Designing a minibinder against antibiotic biosynthesis monooxygenase

The target is an antibiotic biosynthesis monooxygenase, or possibly one domain of it. The site is a largely helical surface that extends across a loop to a strand, and the binder is an 86-residue miniprotein.

Target sequence: MKKLGLLITVKAKKEKGDDVKAFLSNAVNLAREEKETITWYSFQIDESTFGIFDTFEDESGREAHLNGKIAKELMENAPELLAEEPSIKKIDVMSSK

Starting binder sequence: SVEDSLTPEELRVFREMLDEFEELARRAPDDPAAFREFFERSFKRGEAIAMIFILMAYRYGQAKGEEGGPQRVAREFRRRLERAER

Here is the predicted structure of the unmutated complex.
Amino acid sequence: MKKLGLLITVKAKKEKGDDVKAFLSNAVNLAREEKETITWYSFQIDESTFGIFDTFEDESGREAHLNGKIAKELMENAPELLAEEPSIKKIDVMSSK
Amino acid sequence: SVEDSLTPEELRVFREMLDEFEELARRAPDDPAAFREFFERSFKRGEAIAMIFILMAYRYGQAKGEEGGPQRVAREFRRRLERAER
Repeated sequence: MKKLGLLITVKAKKEKGDDVKAFLSNAVNLAREEKETITWYSFQIDESTFGIFDTFEDESGREAHLNGKIAKELMENAPELLAEEPSIKKIDVMSSK
Repeated sequence: SVEDSLTPEELRVFREMLDEFEELARRAPDDPAAFREFFERSFKRGEAIAMIFILMAYRYGQAKGEEGGPQRVAREFRRRLERAER
């Protein structure tokens, strides 16, 4: 079965990098409660650029994640933390090991 | 952008939700609790709509407290919807 993913990239406001890092570091606990989220990674690219990559078996799982607590908390905190709107992209996973 | 990949049915749902947001922005522009409730009720409409709402909530959060802010957010997303429908 082909897996699906979601790639979210965010840009922190100048003095909010540590707050974004803390948000993402704690979000893994919420991800562990999501039965249909197969893998979940948070990452940092540079001082102000962070993201999440996660995978699902199907669209139902990705929909459940997007309606979950992580997405709700991102939506609630983004205006204070982020310099621009999040980039949100659906992924077809081509290969993995 | 998210709206550019929506199916016709997803665009119809987006239009319905945007109509509700516009009415709220007109009726109660200075009521953050009403907007929070609006965003929290809307998640059962599919993944594409949830993605749109994250973007709308970001723009709303930047614009709330400004005179006419929610109405400007509504106009911005109306333009994005109309572009995607073409």

On the target, the site runs from E59 to P79 along helices, through the loop from L82 to P86, and on to I88 and K90 in the strand. The binder faces it mainly with its second and third helices. All structures and effects described here come from computation, and none has been measured experimentally. Each variant is compared with the parent sequence, meaning the best design up to that point.

1. What does E47D/R80Y do to the starting binder? Prediction: The variant is expected to be a much weaker binder. In the parent sequence, E47 on helix 3 forms salt bridges with target R62 and K90, while R80 on helix 4 pairs with target E85. Aspartate keeps the charge with less reach, and tyrosine cannot form a salt bridge. No reliable complex emerges, so the loss cannot be assigned to either edit.

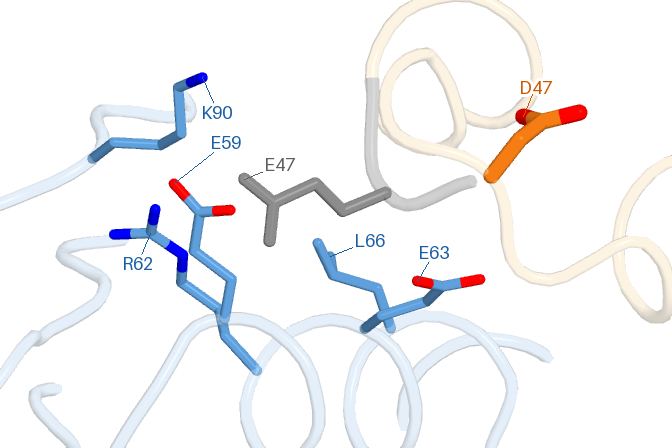
E47D, overlaid on the parent pose near target R62, E63, L66 and K90, with the old side chain gray, the new one orange and target residues blue. In every panel, a dashed line is a polar contact in that particular model; only those that persist from model to model count as bonds in the text.

2. How does M51S/I54V compare with the parent sequence? Prediction: Much weaker binding is expected. Binder M51 lies against target L66, I88 and K90, and I54, a turn further along helix 3, also touches I88. Both replacements are smaller, and serine is polar. The variant has no dependable pose, plausibly because this hydrophobic patch is left poorly covered.

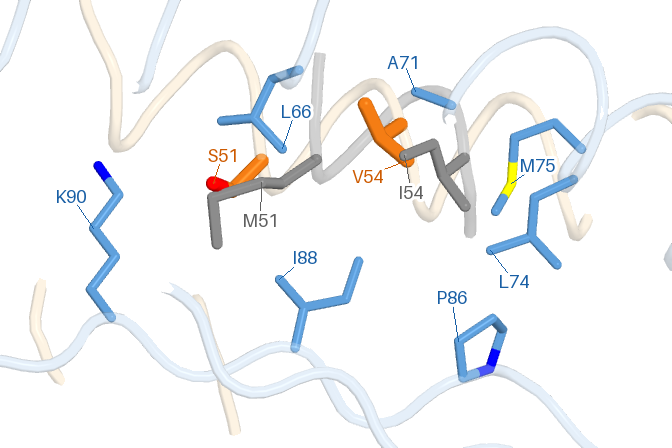
M51S and I54V with target residues including L66, I88 and K90.

3. What follows from Y58V/Q62V? Prediction: This should be a far weaker binder. Binder Y58 nestles among target A78, P79, L82, E84, E85 and P86 and hydrogen bonds to the backbone of L82, A83 and E84. Binder Q62 bonds to the backbone of target P79. Valine offers neither the reach nor the polar groups for these roles, which may be why no convincing complex forms.

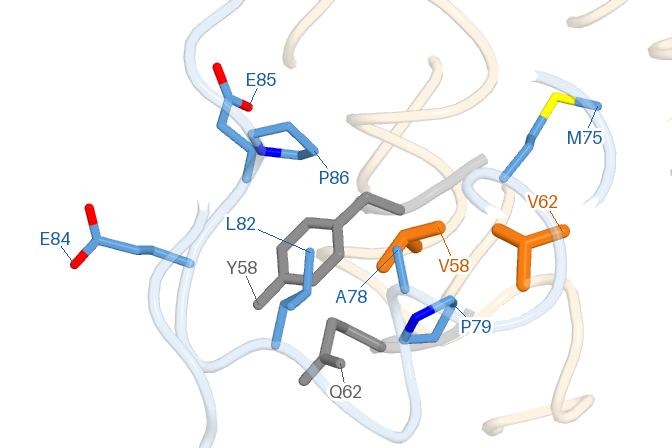
Y58V and Q62V, overlaid on the parent pose near target P79, L82, E84 and P86.

4. What is the effect of F39W/G61V? Prediction: The variant is expected to bind more weakly. On helix 2, W39 rests on target M75 just as phenylalanine did, and on helix 3, V61 presses against target P79, which glycine only grazed. Binder L55 picks up target I88, but I54 loses it, and F43 loses target N67. The added bulk may disturb the neighboring fit.

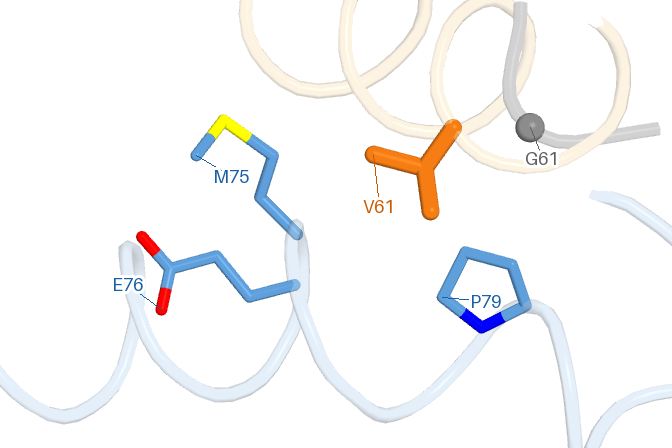
G61V beside target M75, E76 and P79.

5. How does the binder respond to E47F/L55A? Prediction: A much weaker binder is expected. Phenylalanine at 47 cannot pair with target R62 and K90 as glutamate did, and alanine at 55 is probably too short to replace leucine against target E85 and P86. The modelled placement is too uncertain to show which matters more.

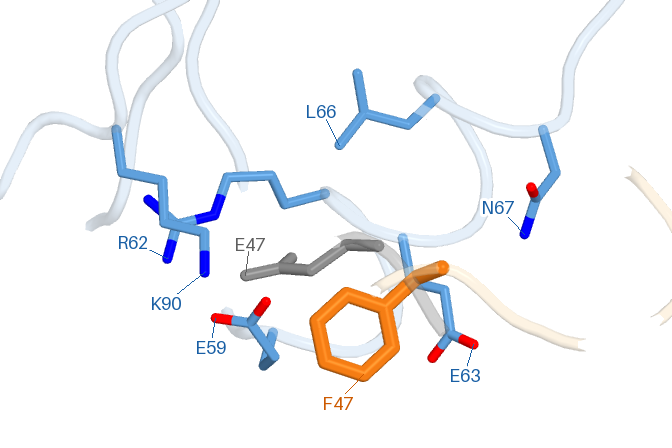
E47F among target residues including R62, E63, L66 and K90.

6. Where does I54F/Y58F leave the design? Prediction: It is expected to be a weaker binder. Binder F54 extends beyond target I88 to A71, L74 and M75. F58 keeps the packing of tyrosine but, lacking the hydroxyl, makes no hydrogen bonds to the target loop, and binder Q62 loses its bond to target P79. The extra nonpolar contact apparently does not repay these losses, though the larger ring at 54 could carry its own cost.

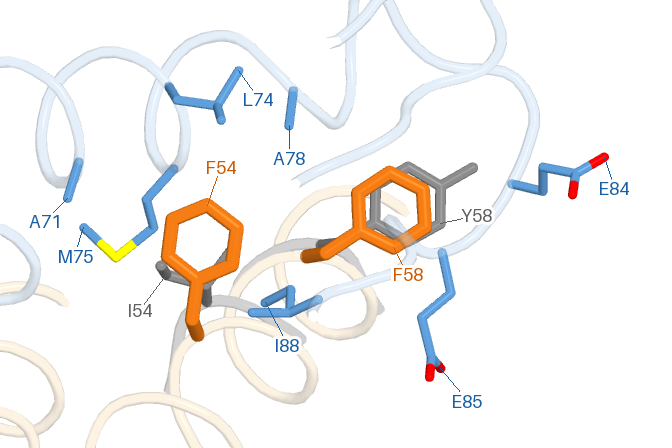
I54F and Y58F with target residues including L74, M75, E84 and I88.

7. What happens with E47D/F53S? Prediction: The variant is expected to be a stronger binder, and it becomes the parent sequence. Binder D47 keeps target K90 and L66 but gives up the salt bridge to R62. Position 53 on helix 3 only brushes target M75 before and after, while binder R59 now packs against target E85. These contacts do not clearly explain the gain. Since aspartate is tolerated here, R80Y becomes the likelier cause of the loss in variant 1.

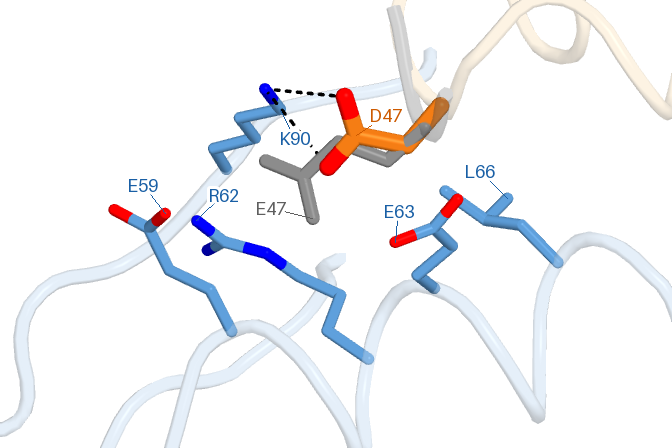
E47D near target R62, E63, L66 and K90.

8. How does S5N/A57Y fare? Prediction: Stronger binding is expected, and both edits pass into the parent sequence. Binder position 5 lies in a loop with no lasting target contact in either form. On helix 3, A57 reached only target M75, whereas Y57 spreads over M75, E76 and P79. Binder I54 also gains target M75. A broad ring suits methionine and proline surfaces, so tyrosine is the probable contributor, though it is not tested alone.

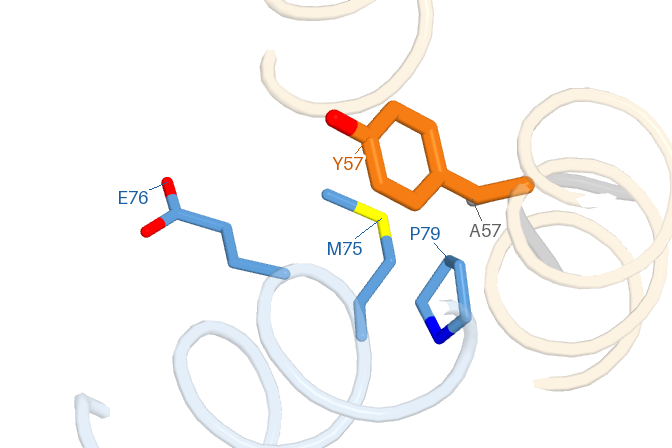
A57Y beside target M75, E76 and P79.

9. What comes of V2M/Q62T? Prediction: The result should be a much weaker binder. Binder V2, in the opening loop, only skimmed target I88, and methionine finds no stable partner. T62 lacks the hydrogen bond that glutamine made to the backbone of target P79, and the binder settles in a different pose. The longer glutamine may help hold this end of helix 3 in place.

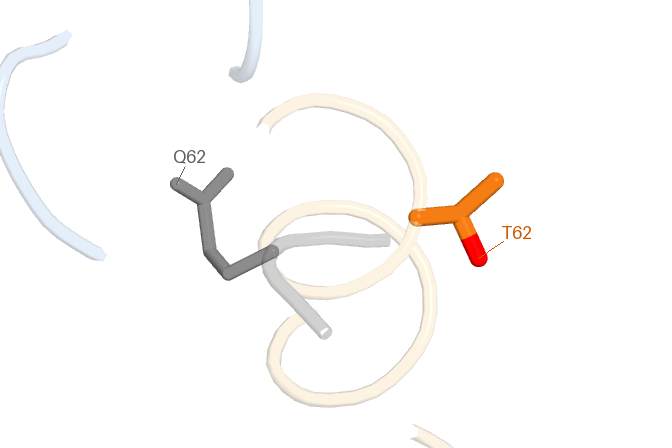
Q62T, with the parent binder overlaid on the new pose and no target residue near enough to draw.

10. What does K44H/Y58Q change? Prediction: This variant is expected to bind far more weakly. Position 44 on binder helix 2 stays at the fringe of target N67. Q58 retains only target A78, losing the rest of tyrosine's packing and its backbone hydrogen bonds, and binder F43 slips off target L66. A polar tip without the ring seems inadequate at 58.

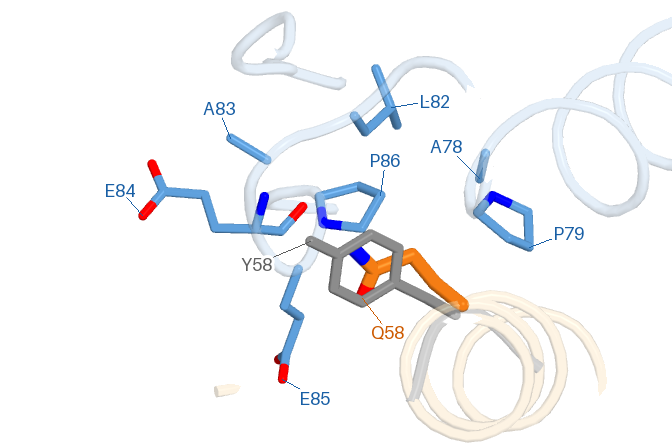
Y58Q with target A78, P79 and the loop from L82 to P86.

11. How does D47E/M51K compare? Prediction: A much weaker binder is again expected. Glutamate at 47 restores a residue that suited the starting pose. Lysine at 51, however, would put a positive charge where methionine lay against hydrophobic target L66 and I88, close to positive K90. That makes M51K the more likely cause, although no trustworthy pose is available to confirm it.

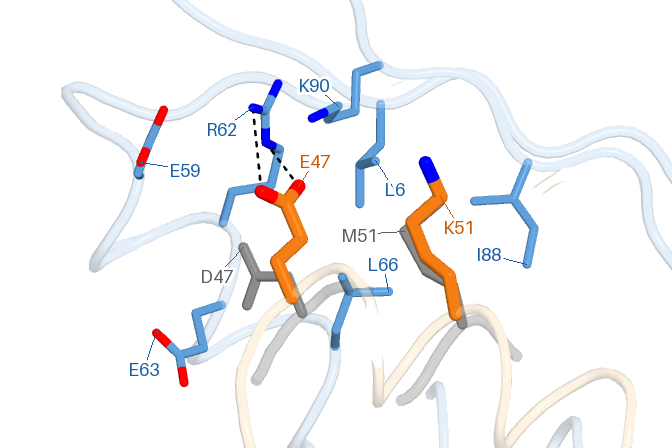
D47E and M51K with target residues including R62, L66, I88 and K90.

12. What is the outcome of D47E/I54Y? Prediction: The variant is expected to be a weaker binder. Binder E47 forms a salt bridge with target R62 in place of K90. Y54 keeps target M75 and I88, adds L66 and A71, and hydrogen bonds to the L66 backbone. Meanwhile, binder F39 loses target M75 and F43 loses L66. As in variant 6, a ring at 54 adds local contacts without an overall gain, perhaps by unsettling its neighbors.

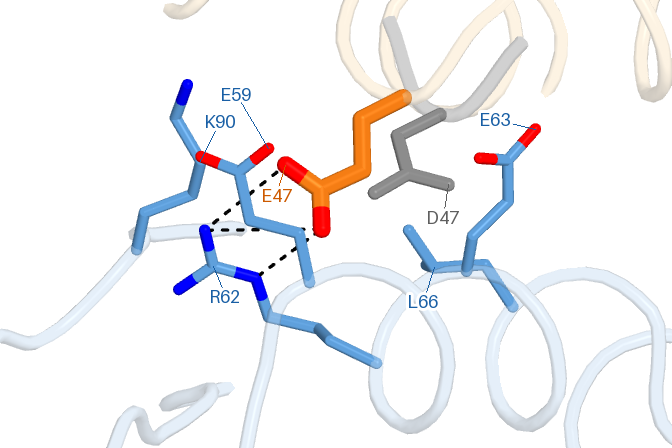
D47E near target R62, E63, L66 and K90.

13. What does L55I/Y57L bring? Prediction: Binding is expected to be much weaker. Binder I55 keeps target E85 and P86 and adds I88, but L57 touches only M75, giving up the hold of tyrosine on E76 and P79. Helix 3 gains contacts with target E63, L66 and K89, while helix 2 loses packing on M75 and L66. Both the missing ring and this shift in seating may contribute.

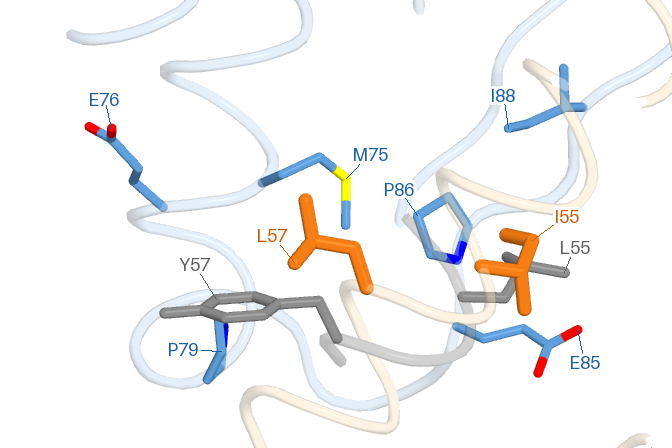
L55I and Y57L with target M75, E76, P79, E85, P86 and I88.

14. How does Y58K/Q62V perform? Prediction: It should be a far weaker binder. Lysine at 58 might seem to complement target E84 and E85, but tyrosine engaged that loop through ring packing and backbone hydrogen bonds, which a flexible charged chain is unlikely to reproduce. Valine at 62 also cannot make glutamine's bond to target P79. No credible binding pose is found.

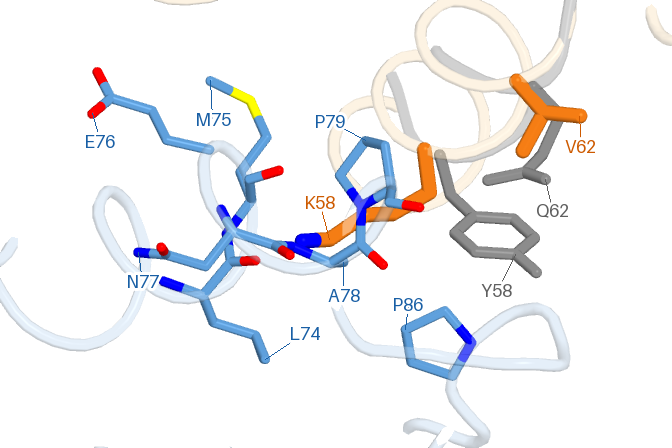
Y58K and Q62V, overlaid on the parent pose near target M75, A78, P79 and P86.

15. What results from K44E/D47E? Prediction: The variant is expected to be a stronger binder and is the new parent sequence. Binder D47 paired only with target K90 and sat near the like charge of E63. The longer E47 bridges both R62 and K90 without that close approach, while staying against L66. Binder E44, like lysine, scarcely meets target N67. Better charge pairing is a reasonable explanation, but the charge reversal at 44 may also help.

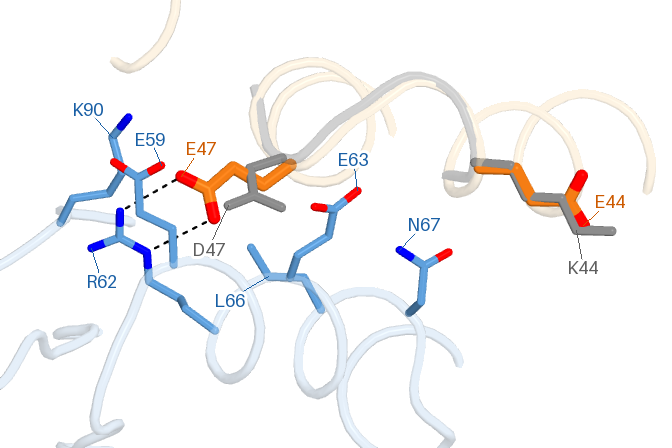
K44E and D47E with target residues including R62, E63, N67 and K90.

16. What effect does Y57I/R59H have? Prediction: Weaker binding is expected. Binder I57 keeps target M75 but loses E76 and P79, as leucine did. On the same helix, H59 makes a hydrogen bond to target E85 where arginine packed and formed a salt bridge. Binder F39 and F43 also lose target M75 and A71, respectively. Either edit could account for the decline.

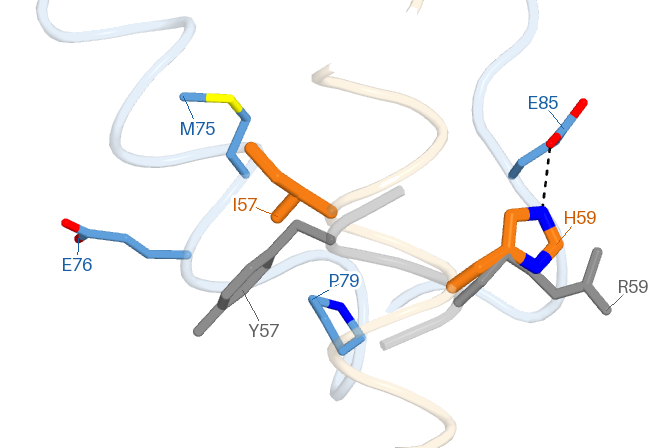
Y57I and R59H with target M75, E76, P79 and E85.

17. How does F39W/Y58K turn out? Prediction: The variant is expected to be a much weaker binder. Tryptophan enlarges the binder residue lying on target M75, and lysine removes the ring and hydroxyl that engaged the target loop. No reliable pose results. W39 still allowed a complex in variant 4, whereas K58 gave none in variant 14, so suspicion falls mainly on Y58K.

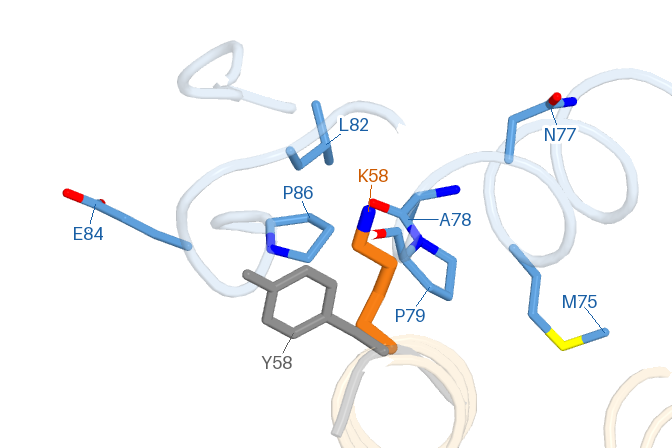
Y58K, overlaid on the parent pose near target A78, P79, L82, E84 and P86.

The best design is variant 15, which carries S5N/K44E/F53S/A57Y relative to the start, with position 47 back at glutamate. It is expected to be a much stronger binder than the starting design, and its interface is modelled with confidence.

Final binder sequence: SVEDNLTPEELRVFREMLDEFEELARRAPDDPAAFREFFERSFERGEAIAMISILMYYRYGQAKGEEGGPQRVAREFRRRLERAER

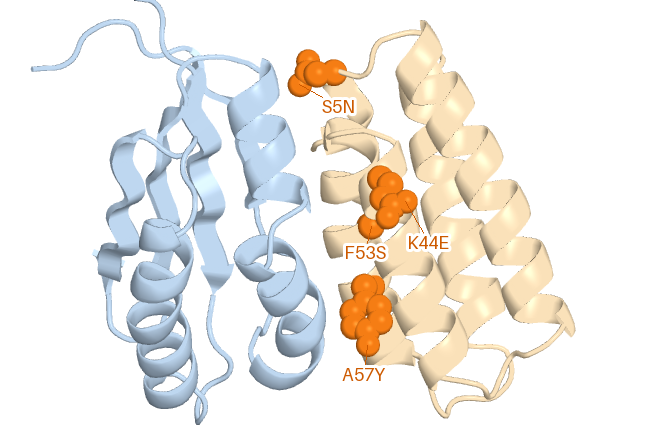
The final complex, with the target pale blue, the binder pale orange and side chains that differ from the start shown as orange spheres.

What does this target want from a binder? Since every variant pairs two edits, preferences at single positions are inferences. The predictions favor tyrosine at binder position 58, with its ring packed near target P79 and P86 and its hydroxyl available to the loop backbone. They also favor tyrosine at 57, across target M75, E76 and P79, and glutamine at 62, reaching the P79 backbone. Binder M51, I54 and L55 supply medium-sized hydrophobic side chains for the surface formed by target L66, M75, P86 and I88, while F39 and F43 cover the region around M75.

Around this core, the predictions favor complementary charges: an acid at binder position 47, preferably glutamate, for target R62 and K90, and arginines at 59 and 80 for target E85. They argue against replacing either tyrosine, shortening Q62, putting a small polar or charged residue at 51, or adding bulk at 39, 54 or 61 merely to gain contact.